# Editing a minibinder against a DUF2087 domain-containing protein

The target is a DUF2087 domain-containing protein from Micrococcales.

Target sequence: MDEDDRPDWRPAVAALANPHVRRVFAQVVLGVETGLLGADLGRSRRRRALDTLLGAGLVREVDGRVVEEPDAFTRVLAGASRPRPTGPARFLDGRGRIDRYPADDGERRALLELVAEQVLGPEEVVTEKVLGERLSRFGPDTATLRRYLVEEELVERTRSGSQYARVR

Starting binder sequence: MNQDDVEKIFKSLLDYTQKQIKKVAESPSKGSTEEKLEEVEKLLGLIALLIILLAQFYEDNNQ

Computed backbone of the complex, before any changes:
């Protein structure tokens, strides 16, 4: 897991909130020649504005010219977004409850595999009451969820009918 | 409204705003350089606001 792959949105927002920096960036977008960028600012403010834009990833320097960084705002917006879970976890809400069962059989089975792995260890045997208590974290209708787990052969009911285990 | 819907809305607003900036930059205009700068600055401010609002939305939903 590499959190460093996501761009930080805060430097770009800080740059655009600064009127001197924002104006210099507007000049870059409008194609103003690099030597003229920030010409209406003092030398120190011009240098700071350019450094800020470079550090925020909004511009880049190519052969001595300052140009707009392609797709910079798309990447910054992606950095402001929470990563979406991939795989079956995407069918869980922020509290870990099943938001809805997928209609696709493969996706639904993958979700049920995730559930089985979280509620029963590979060698564990539990009562129906204990299984129901563990399943309740995924929603109130634990009987339906338990039935799906048995129907998909992810969980088996013992011959006595009183206990449940992972299917080996 | 789920998080996927919110993200799609913000991406669409960003895309629209960037298209408006390009229209200003490519507009043939006589003696309007300062007016173009002011318009681009306003649109850049909108982009910053969109990013802040999305980041705030995700913070609120992370509890």
């Amino acid at each position: 897991m590499d959190e460093d792959d996501r761009p930080d949105w805060r430097p770009a927002v800080a740059a655009l909130a600064n009127p001197h920096v924002r104006r210099v960036f507007a000049q870059v977008v409008l194609g103003v020649e690099t030597g003229l960028l920030g010409a209406d600012l003092g030398r120190s403010r011009r240098r700071r504005a350019l450094d800020t834009l470079l550090g925020a990833g909004l511009v880049r320097e190519v052969d001595g010219r300052v140009v707009e960084e392609p797709d910079a705002f798309t990447r910054v917006l992606a950095g402001a977004s929470r990563p979406r879970p991939t795989g079956p976890a995407r069918f869980l809400d922020g509290r870990g409850r099943i938001d809805r069962y997928p209609a696709d059989d493969g996706e639904r089975r993958a979700l049920l595999e995730l559930v089985a792995e979280q509620v029963l260890g590979p060698e564990e045997v539990v009562t129906e009451k204990v299984l129901g208590e563990r399943l309740s974290r995924f929603g109130p209708d634990t009987a339906t969820l338990r039935r799906y787990l048995v129907e998909e052969e992810l969980v088996e009911r013992t011959r006595s009918g009183s206990q449940y285990a992972r299917v080996r | 409204m789920n998080q996927d819907d919110v993200e799609k809305i913000f991406k669409s607003l960003l895309d629209y705003t960037q298209k408006q900036i390009k229209k200003v930059a490519e507009s043939p205009s006589k003696g309007s350089t300062e007016e173009k700068l002011e318009e681009v600055e306003k649109l850049l401010g909108l982009i910053a606001l969109l990013i802040i609002l999305l980041a705030q939305f995700y913070e609120d939903n992370n509890q």

Every structure and outcome here is a computed prediction, and no binding has been measured.

1. What happens when the binder has glutamine in place of Lys11 and isoleucine in place of Val40? The design comes out ahead of the start in the prediction. On the binder's first helix, Lys11 only grazes the target's Leu77, while glutamine packs against it and hydrogen-bonds to the backbone of the target's Thr74. On the second helix, isoleucine keeps valine's contacts with the target's Ala26 and Leu30, perhaps filling that greasy patch more fully. Either edit could be responsible, and both carry forward in what is now the current lead.

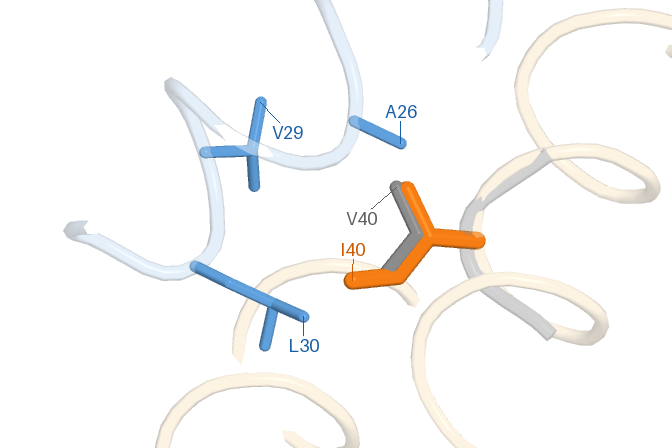
Isoleucine in place of Val40 near the target's Ala26, Val29 and Leu30, with the old side chain gray, the new one orange and target residues blue. Throughout, dashed lines are the polar contacts of just the one model drawn; some don't hold up in repeat predictions, and the text doesn't count them.

2. How does histidine in place of Phe10 fare alongside threonine in place of Leu37? The prediction puts this design behind the current lead. Leu37 spans the target's Ala26, Gln27 and Leu30, but the shorter, more polar threonine gives these up and meets the target's Arg23 instead. Histidine sits against the target's Leu77, which phenylalanine only brushes, yet the neighboring Gln11 loses its hydrogen bond. Both losses are plausible costs, and neither edit is kept.

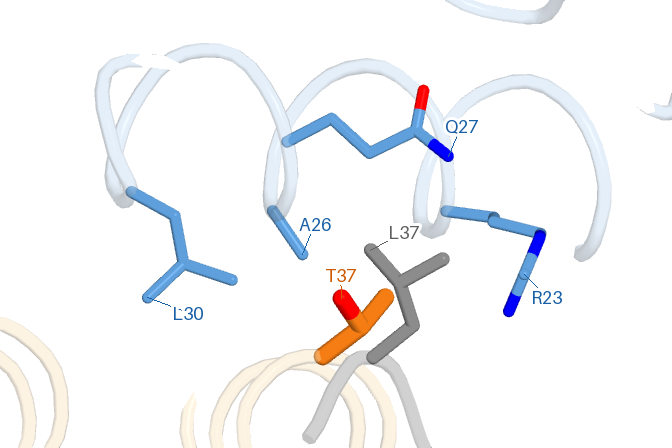
Threonine in place of Leu37, with the target's Arg23, Ala26, Gln27 and Leu30.

3. What about aspartate in place of Glu7, glutamate in place of Ala25, glutamine in place of Leu44 and leucine in place of Ala48? Together they come out behind. Leu44, midway along the second helix, touches the target's Leu16, Arg22, Phe25, Ala26 and Phe73. Glutamine loses Leu16 and Phe73, probably because an amide suits this oily hollow poorly. The binder's Glu41 also loses its salt bridge to the target's Arg22. Added contacts, from Leu48 to the target's Val13 and Ala17 and from Glu25 to its Leu30, do not make up the difference.

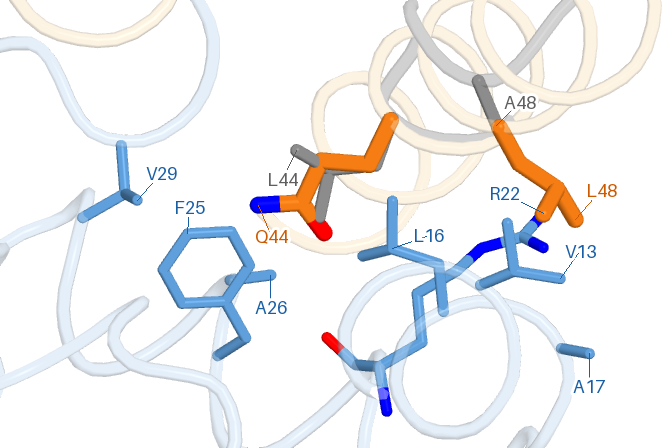
Glutamine in place of Leu44 and leucine in place of Ala48, near the target's Val13, Leu16, Arg22 and Phe25.

4. Where do valine in place of Glu7, histidine in place of Leu37, asparagine in place of Ile47 and leucine in place of Tyr58 leave the design? Far behind in the prediction, with no reliable placement on the target. In the current lead, Ile47 rests on the target's Phe73 and Leu37 on its Ala26 and Leu30, so making both polar may weaken the hydrophobic face. Glu7 and Tyr58 both meet the target's Ser81, and their replacement could matter too.

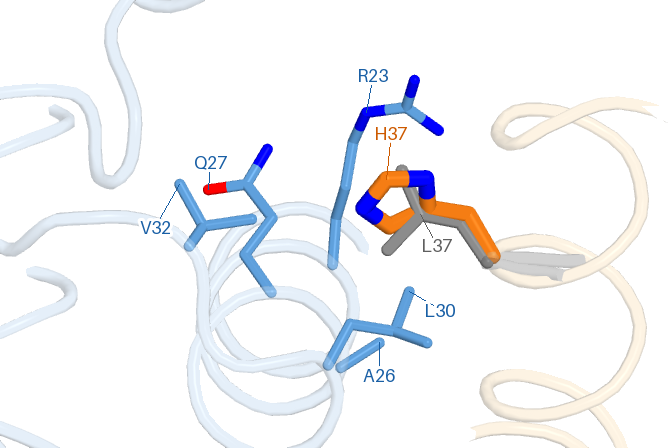
Histidine in place of Leu37, with the target's Arg23, Ala26, Gln27 and Leu30.

5. What comes of glutamine in place of Phe10 and threonine in place of Glu59? This pair lands behind the current lead. The edited residues' own contacts do not explain it: position 10 skims the target's Leu77 before and after, and position 59 has no lasting partner. However, the binder's Gln11 loses its hydrogen bond and its Ile51 slips off Leu77. The phenylalanine ring may help hold these residues in position.

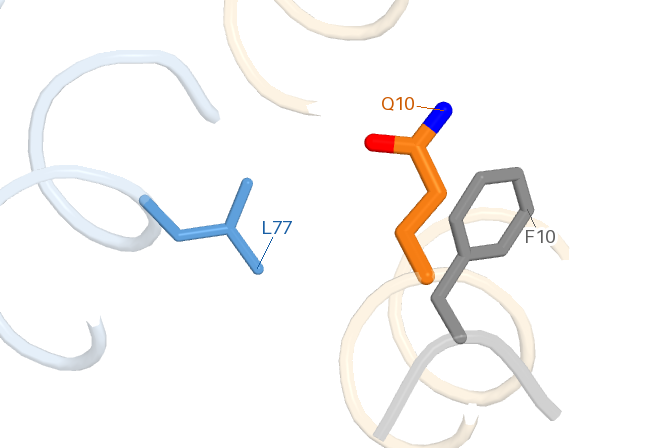
Glutamine in place of Phe10, beside the target's Leu77.

6. How does the design do with glutamate in place of Leu14 and phenylalanine in place of Leu44? It falls far behind, and the prediction cannot settle on a bound arrangement. The two leucines reach the target's Phe73 from different helices, with Leu14 also covering its Leu77. Glutamate would bring a charge onto that nonpolar surface, while phenylalanine may be too bulky for the hollow that Leu44 fills. Either could be enough.

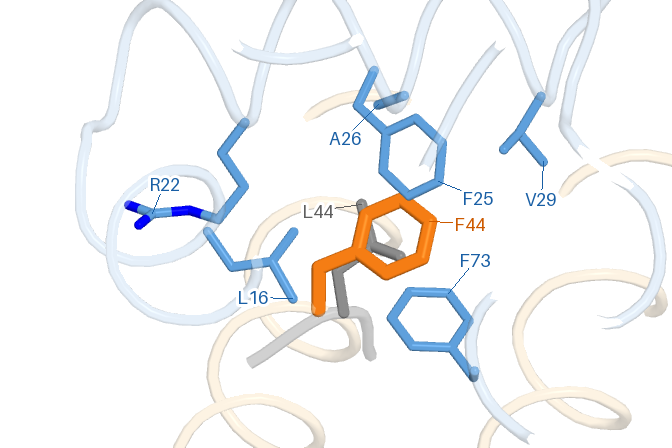
Phenylalanine in place of Leu44, among the target's Leu16, Arg22, Phe25, Ala26 and Phe73.

7. What follows from arginine in place of Glu7, glutamine in place of Leu14, proline in place of Ala25 and methionine in place of Leu37? The design comes out far behind, with no trustworthy model of the complex. Leu14 again gives way to a polar residue over the target's Phe73 and Leu77. Proline, lacking a backbone NH, may also distort the end of the first helix near the target's Leu30. With these in the mix, little can be learned about the arginine or methionine.

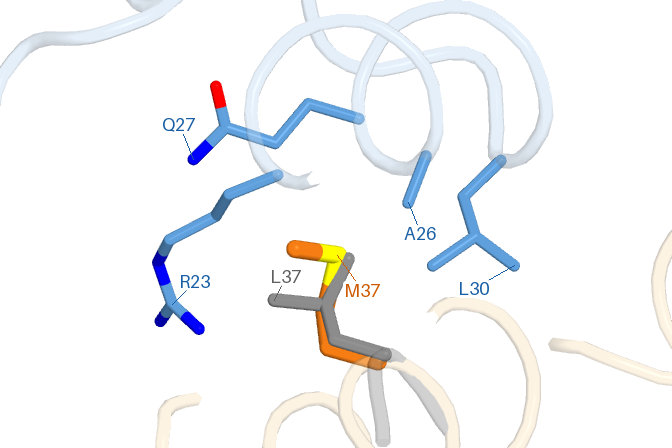
Methionine in place of Leu37, near the target's Arg23, Ala26, Gln27 and Leu30.

8. What about lysine in place of Glu7, isoleucine in place of Gln11, histidine in place of Ala25 and tyrosine in place of Thr33? The prediction places them behind. Lysine keeps glutamate's hydrogen bond to the target's Ser81, and both new rings settle against its Leu30. But isoleucine's side chain cannot bond to the backbone of the target's Thr74 and hardly reaches its Leu77. The salt bridge from the binder's Glu41 to the target's Arg22 also goes. These losses seem to outweigh the extra packing.

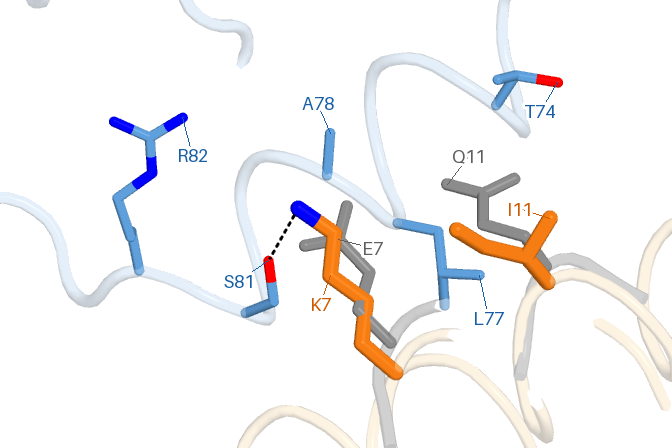
Lysine in place of Glu7 and isoleucine in place of Gln11, near the target's Thr74, Leu77 and Ser81.

9. How do arginine in place of Gln18, glycine in place of Leu44, tyrosine in place of Leu50 and aspartate in place of Glu59 turn out? They finish far behind, and the binder's predicted position becomes uncertain. Glycine is the likeliest cause, since it would empty the hollow by the target's Leu16, Phe25 and Phe73 and could loosen the helix. Gln18 also leans on that Phe73, so arginine may contribute. Leu50 and Glu59 have little or no target contact to lose.

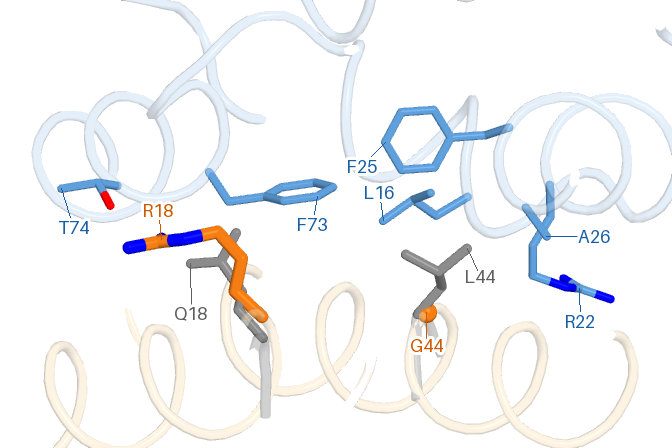
Glycine in place of Leu44 and arginine in place of Gln18, overlaid on the current lead's pose near the target's Leu16, Phe25 and Phe73.

10. What do isoleucine in place of Leu50 and phenylalanine in place of Leu54 do? The design comes out about level in the prediction. Position 50 stays at the fringe of the target's Leu77. Further along the second helix, phenylalanine keeps leucine's contacts with the target's Leu77 and Ser81 and adds Ala80, while the binder's Tyr58 bonds to the Ser81 backbone. There appears to be room for a ring, but without a clear gain the current lead stands.

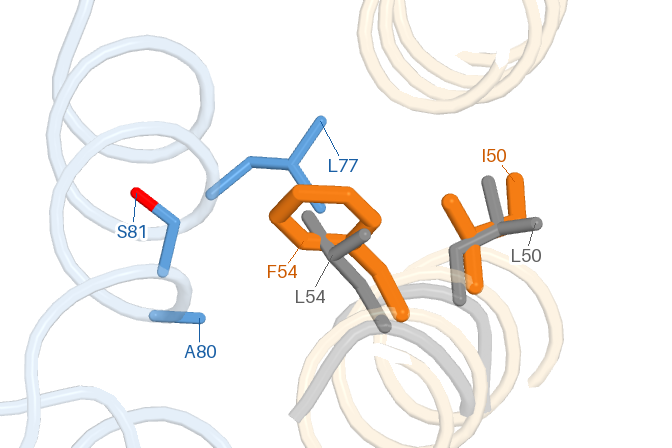
Phenylalanine in place of Leu54 and isoleucine in place of Leu50, with the target's Leu77, Ala80 and Ser81.

11. What happens with lysine in place of Leu44 and asparagine in place of Leu54? This design trails far behind, with no dependable docking in the prediction. Lysine would put a positive charge into a largely hydrophobic hollow beside the target's Arg22. Asparagine would replace leucine's nonpolar cover on the target's Leu77 with a short amide. Both look like poor chemical matches, though their effects cannot be separated.

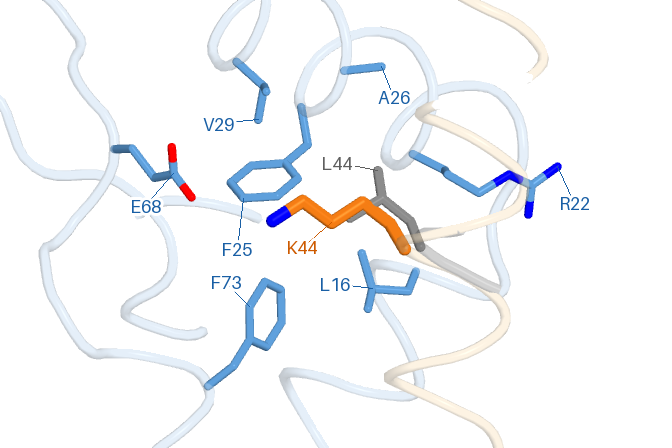
Lysine in place of Leu44, overlaid on the current lead's pose near the target's Leu16, Arg22, Phe25 and Phe73.

12. How about valine in place of both Phe10 and Gln11, lysine in place of Thr33 and tryptophan in place of Ala55? The combination comes out far behind. Neither valine stays in touch with the target, so the bond to its Thr74 is gone, and lysine remains peripheral. Tryptophan keeps alanine's contact with the target's Trp9 and adds Ala80. Meanwhile the binder's Leu14 leaves the target's Phe73, Ile51 leaves its Leu77, and Glu41 loses the Arg22 salt bridge, suggesting that the whole binder sits less snugly.

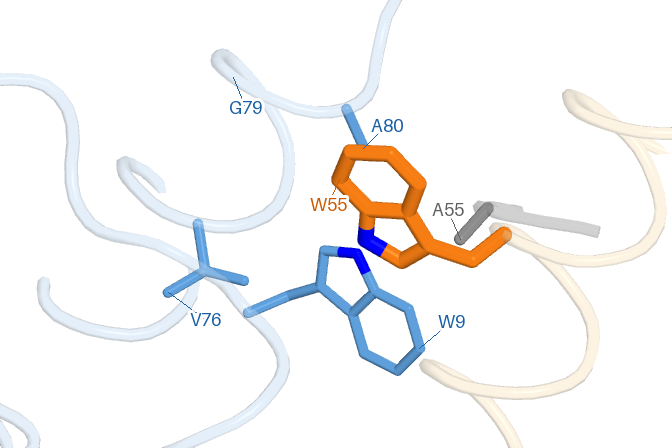
Tryptophan in place of Ala55, near the target's Trp9, Val76 and Ala80.

13. What results from threonine in place of Glu7, proline in place of Leu14, histidine in place of Ala25 and glutamine in place of Leu54? The prediction leaves the design far behind and finds no convincing complex. Proline would probably kink the first helix just where Leu14 covers the target's Phe73 and Leu77. Glutamine puts a polar group by that same Leu77, which may compound the damage. The threonine and histidine cannot be judged in this company.

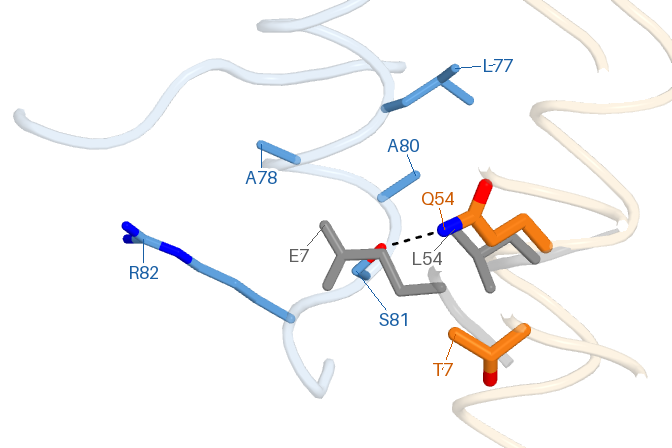
Glutamine in place of Leu54 and threonine in place of Glu7, near the target's Leu77, Ala80 and Ser81.

14. What is the effect of proline in place of Met1 and valine in place of Lys42? The design runs about even with the current lead and is not adopted. Neither position holds a contact with the target before or after, and proline at the chain's very start interrupts no helix. The first helix picks up some packing on the target's Thr74, Leu77 and Ala78, with no clear predicted benefit.

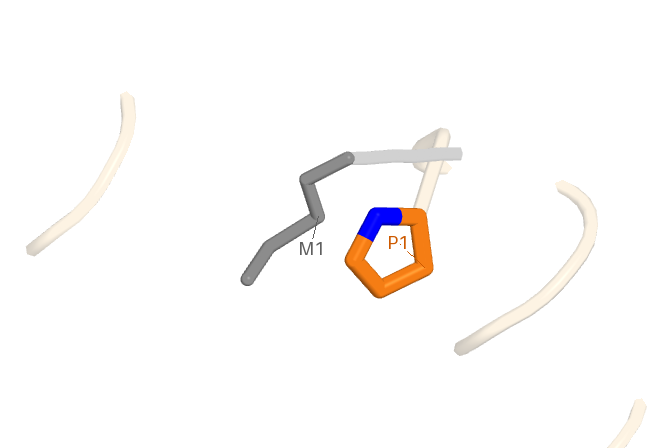
Proline in place of Met1, with no target residue close enough to draw.

15. Where does leucine in place of Phe10, paired with histidine in place of Leu50, end up? Far behind in the prediction. Both original residues only brush the target's Leu77, and both replacements drift out of contact. The binder's Gln11 loses its hydrogen bond and its Ile51 comes off Leu77, while Glu7 gains a salt bridge to the target's Arg84. The drop is larger than such light contacts would suggest, so Phe10 and Leu50 may support the binder's own helix packing.

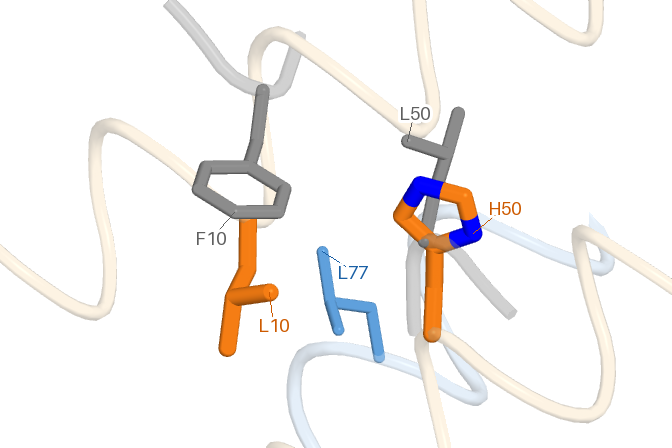
Leucine in place of Phe10 and histidine in place of Leu50, beside the target's Leu77.

16. What about glutamine in place of Glu7, asparagine in place of Ser29, isoleucine in place of Thr33 and serine in place of Asn62? They come out roughly level, so the current lead stays. Position 7 loses its hydrogen bond to the target's Ser81, which hints that this bond is dispensable. The binder's Gln11 still bonds to the target's Thr74, now through the threonine side chain. The other edited positions make only glancing target contact or none.

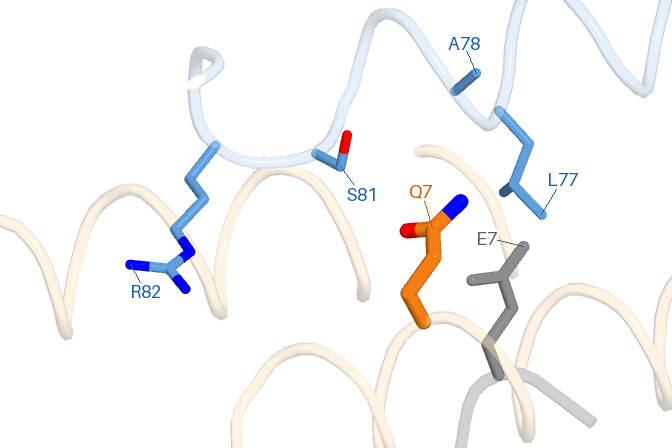
Glutamine in place of Glu7, near the target's Leu77, Ala78 and Ser81.

17. How do phenylalanine in place of Leu37 and glutamine in place of Ala55 fare? In the prediction they fall behind. Phenylalanine keeps leucine's partners, the target's Ala26, Gln27 and Leu30, and glutamine stays on its Trp9 while adding a bond to the Ala80 backbone. The losses are on the first helix, where Gln11 trades the target's Thr74 and Leu77 for Ser81, and Leu14 leaves its Phe73. One or both larger side chains may nudge the binder out of position.

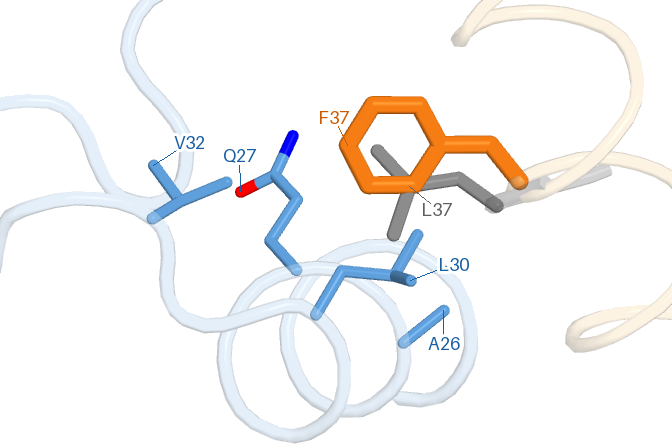
Phenylalanine in place of Leu37, with the earlier binder overlaid on the new pose near the target's Ala26, Gln27 and Leu30.

18. What comes of leucine in place of Ile51 and phenylalanine in place of Ala55? The pair comes out behind. Leucine keeps the target's Val13 and Leu77 but loses its Trp9 and Val76, so side-chain shape seems to matter here. Phenylalanine reaches the target's Ala80 as well as Trp9, yet the binder's Gln11 loses its hold and its Leu14 leaves the target's Phe73. That last loss accompanies every enlargement of Ala55, suggesting that bulk there levers the first helix away.

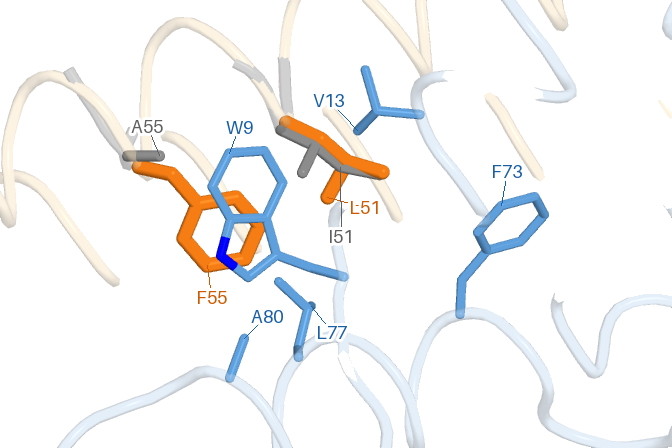
Leucine in place of Ile51 and phenylalanine in place of Ala55, with the earlier binder overlaid on the new pose near the target's Trp9, Val13, Leu77 and Ala80.

19. What happens with leucine in place of Gln3, isoleucine in place of Gly45, phenylalanine in place of Leu54 and valine in place of Tyr58? This design comes out ahead in the prediction and becomes the current lead. Isoleucine packs against the target's Arg22, where glycine offers nothing, and may also steady the helix. Phenylalanine again adds the target's Ala80, valine keeps tyrosine's contact with Ser81, and Leu3 grazes that serine. The binder's Phe10 closes on the target's Leu77 as Ile51 leaves it. Since the Phe54 edit brings no clear gain in design 10, the other edits or the combination probably matter.

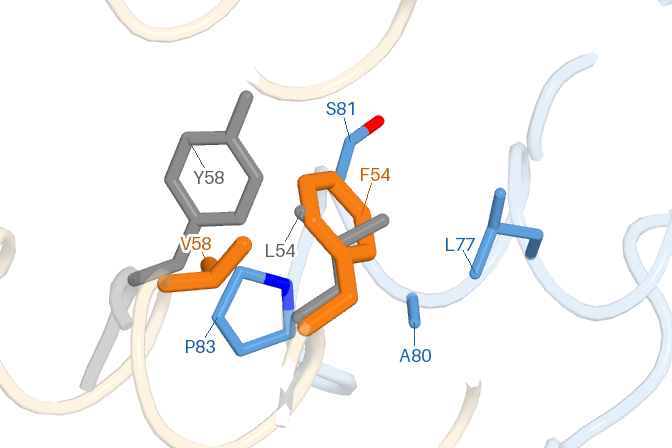
Phenylalanine in place of Leu54 and valine in place of Tyr58, near the target's Leu77, Ala80, Ser81 and Pro83.

Design 19 is the best overall, combining its own edits with those of design 1. It comes out ahead of the start, and its interface is predicted with confidence.

Final binder sequence: MNLDDVEKIFQSLLDYTQKQIKKVAESPSKGSTEEKLEEIEKLLILIALLIILFAQFVEDNNQ

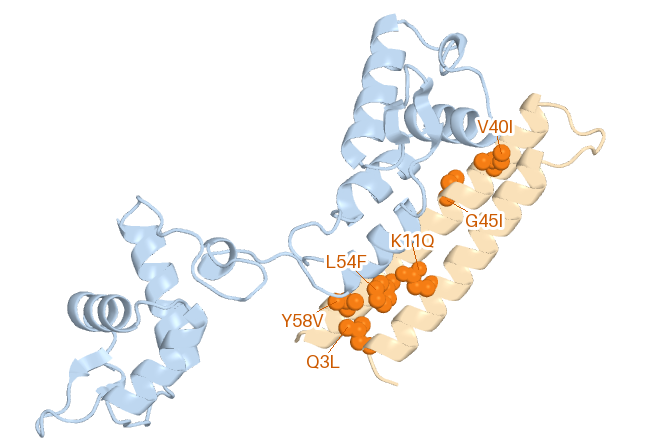
The final complex, with the target pale blue, the binder pale orange and the side chains that differ from the start as orange spheres.

For this target, the predictions favor a continuous hydrophobic face built from both binder helices. At its center, Leu44 fills the hollow by the target's Leu16, Phe25 and Phe73, while Leu14 and Ile47 help cover Phe73. At one end, Leu37 and Ile40 lie on the target's Ala26 and Leu30. At the other, Ile51 and a small Ala55 meet its Trp9, and leucine or phenylalanine at position 54 covers its Leu77.

Around that face, the predictions favor Gln11 bonding to the target's Thr74, and the best design keeps acidic Glu34 and Glu41 opposite the target's Arg22 and Arg23, with Ile45 also packed on Arg22. Phe10 and a nonpolar residue at position 50 appear worth keeping despite their modest contacts.

The edits to avoid, judging from designs that each change several residues, are polar or charged side chains on the hydrophobic face, proline within a helix, replacements for Leu14 or Leu44, and added bulk at position 55. New contacts at the rim tend not to pay off in the prediction when established ones are lost.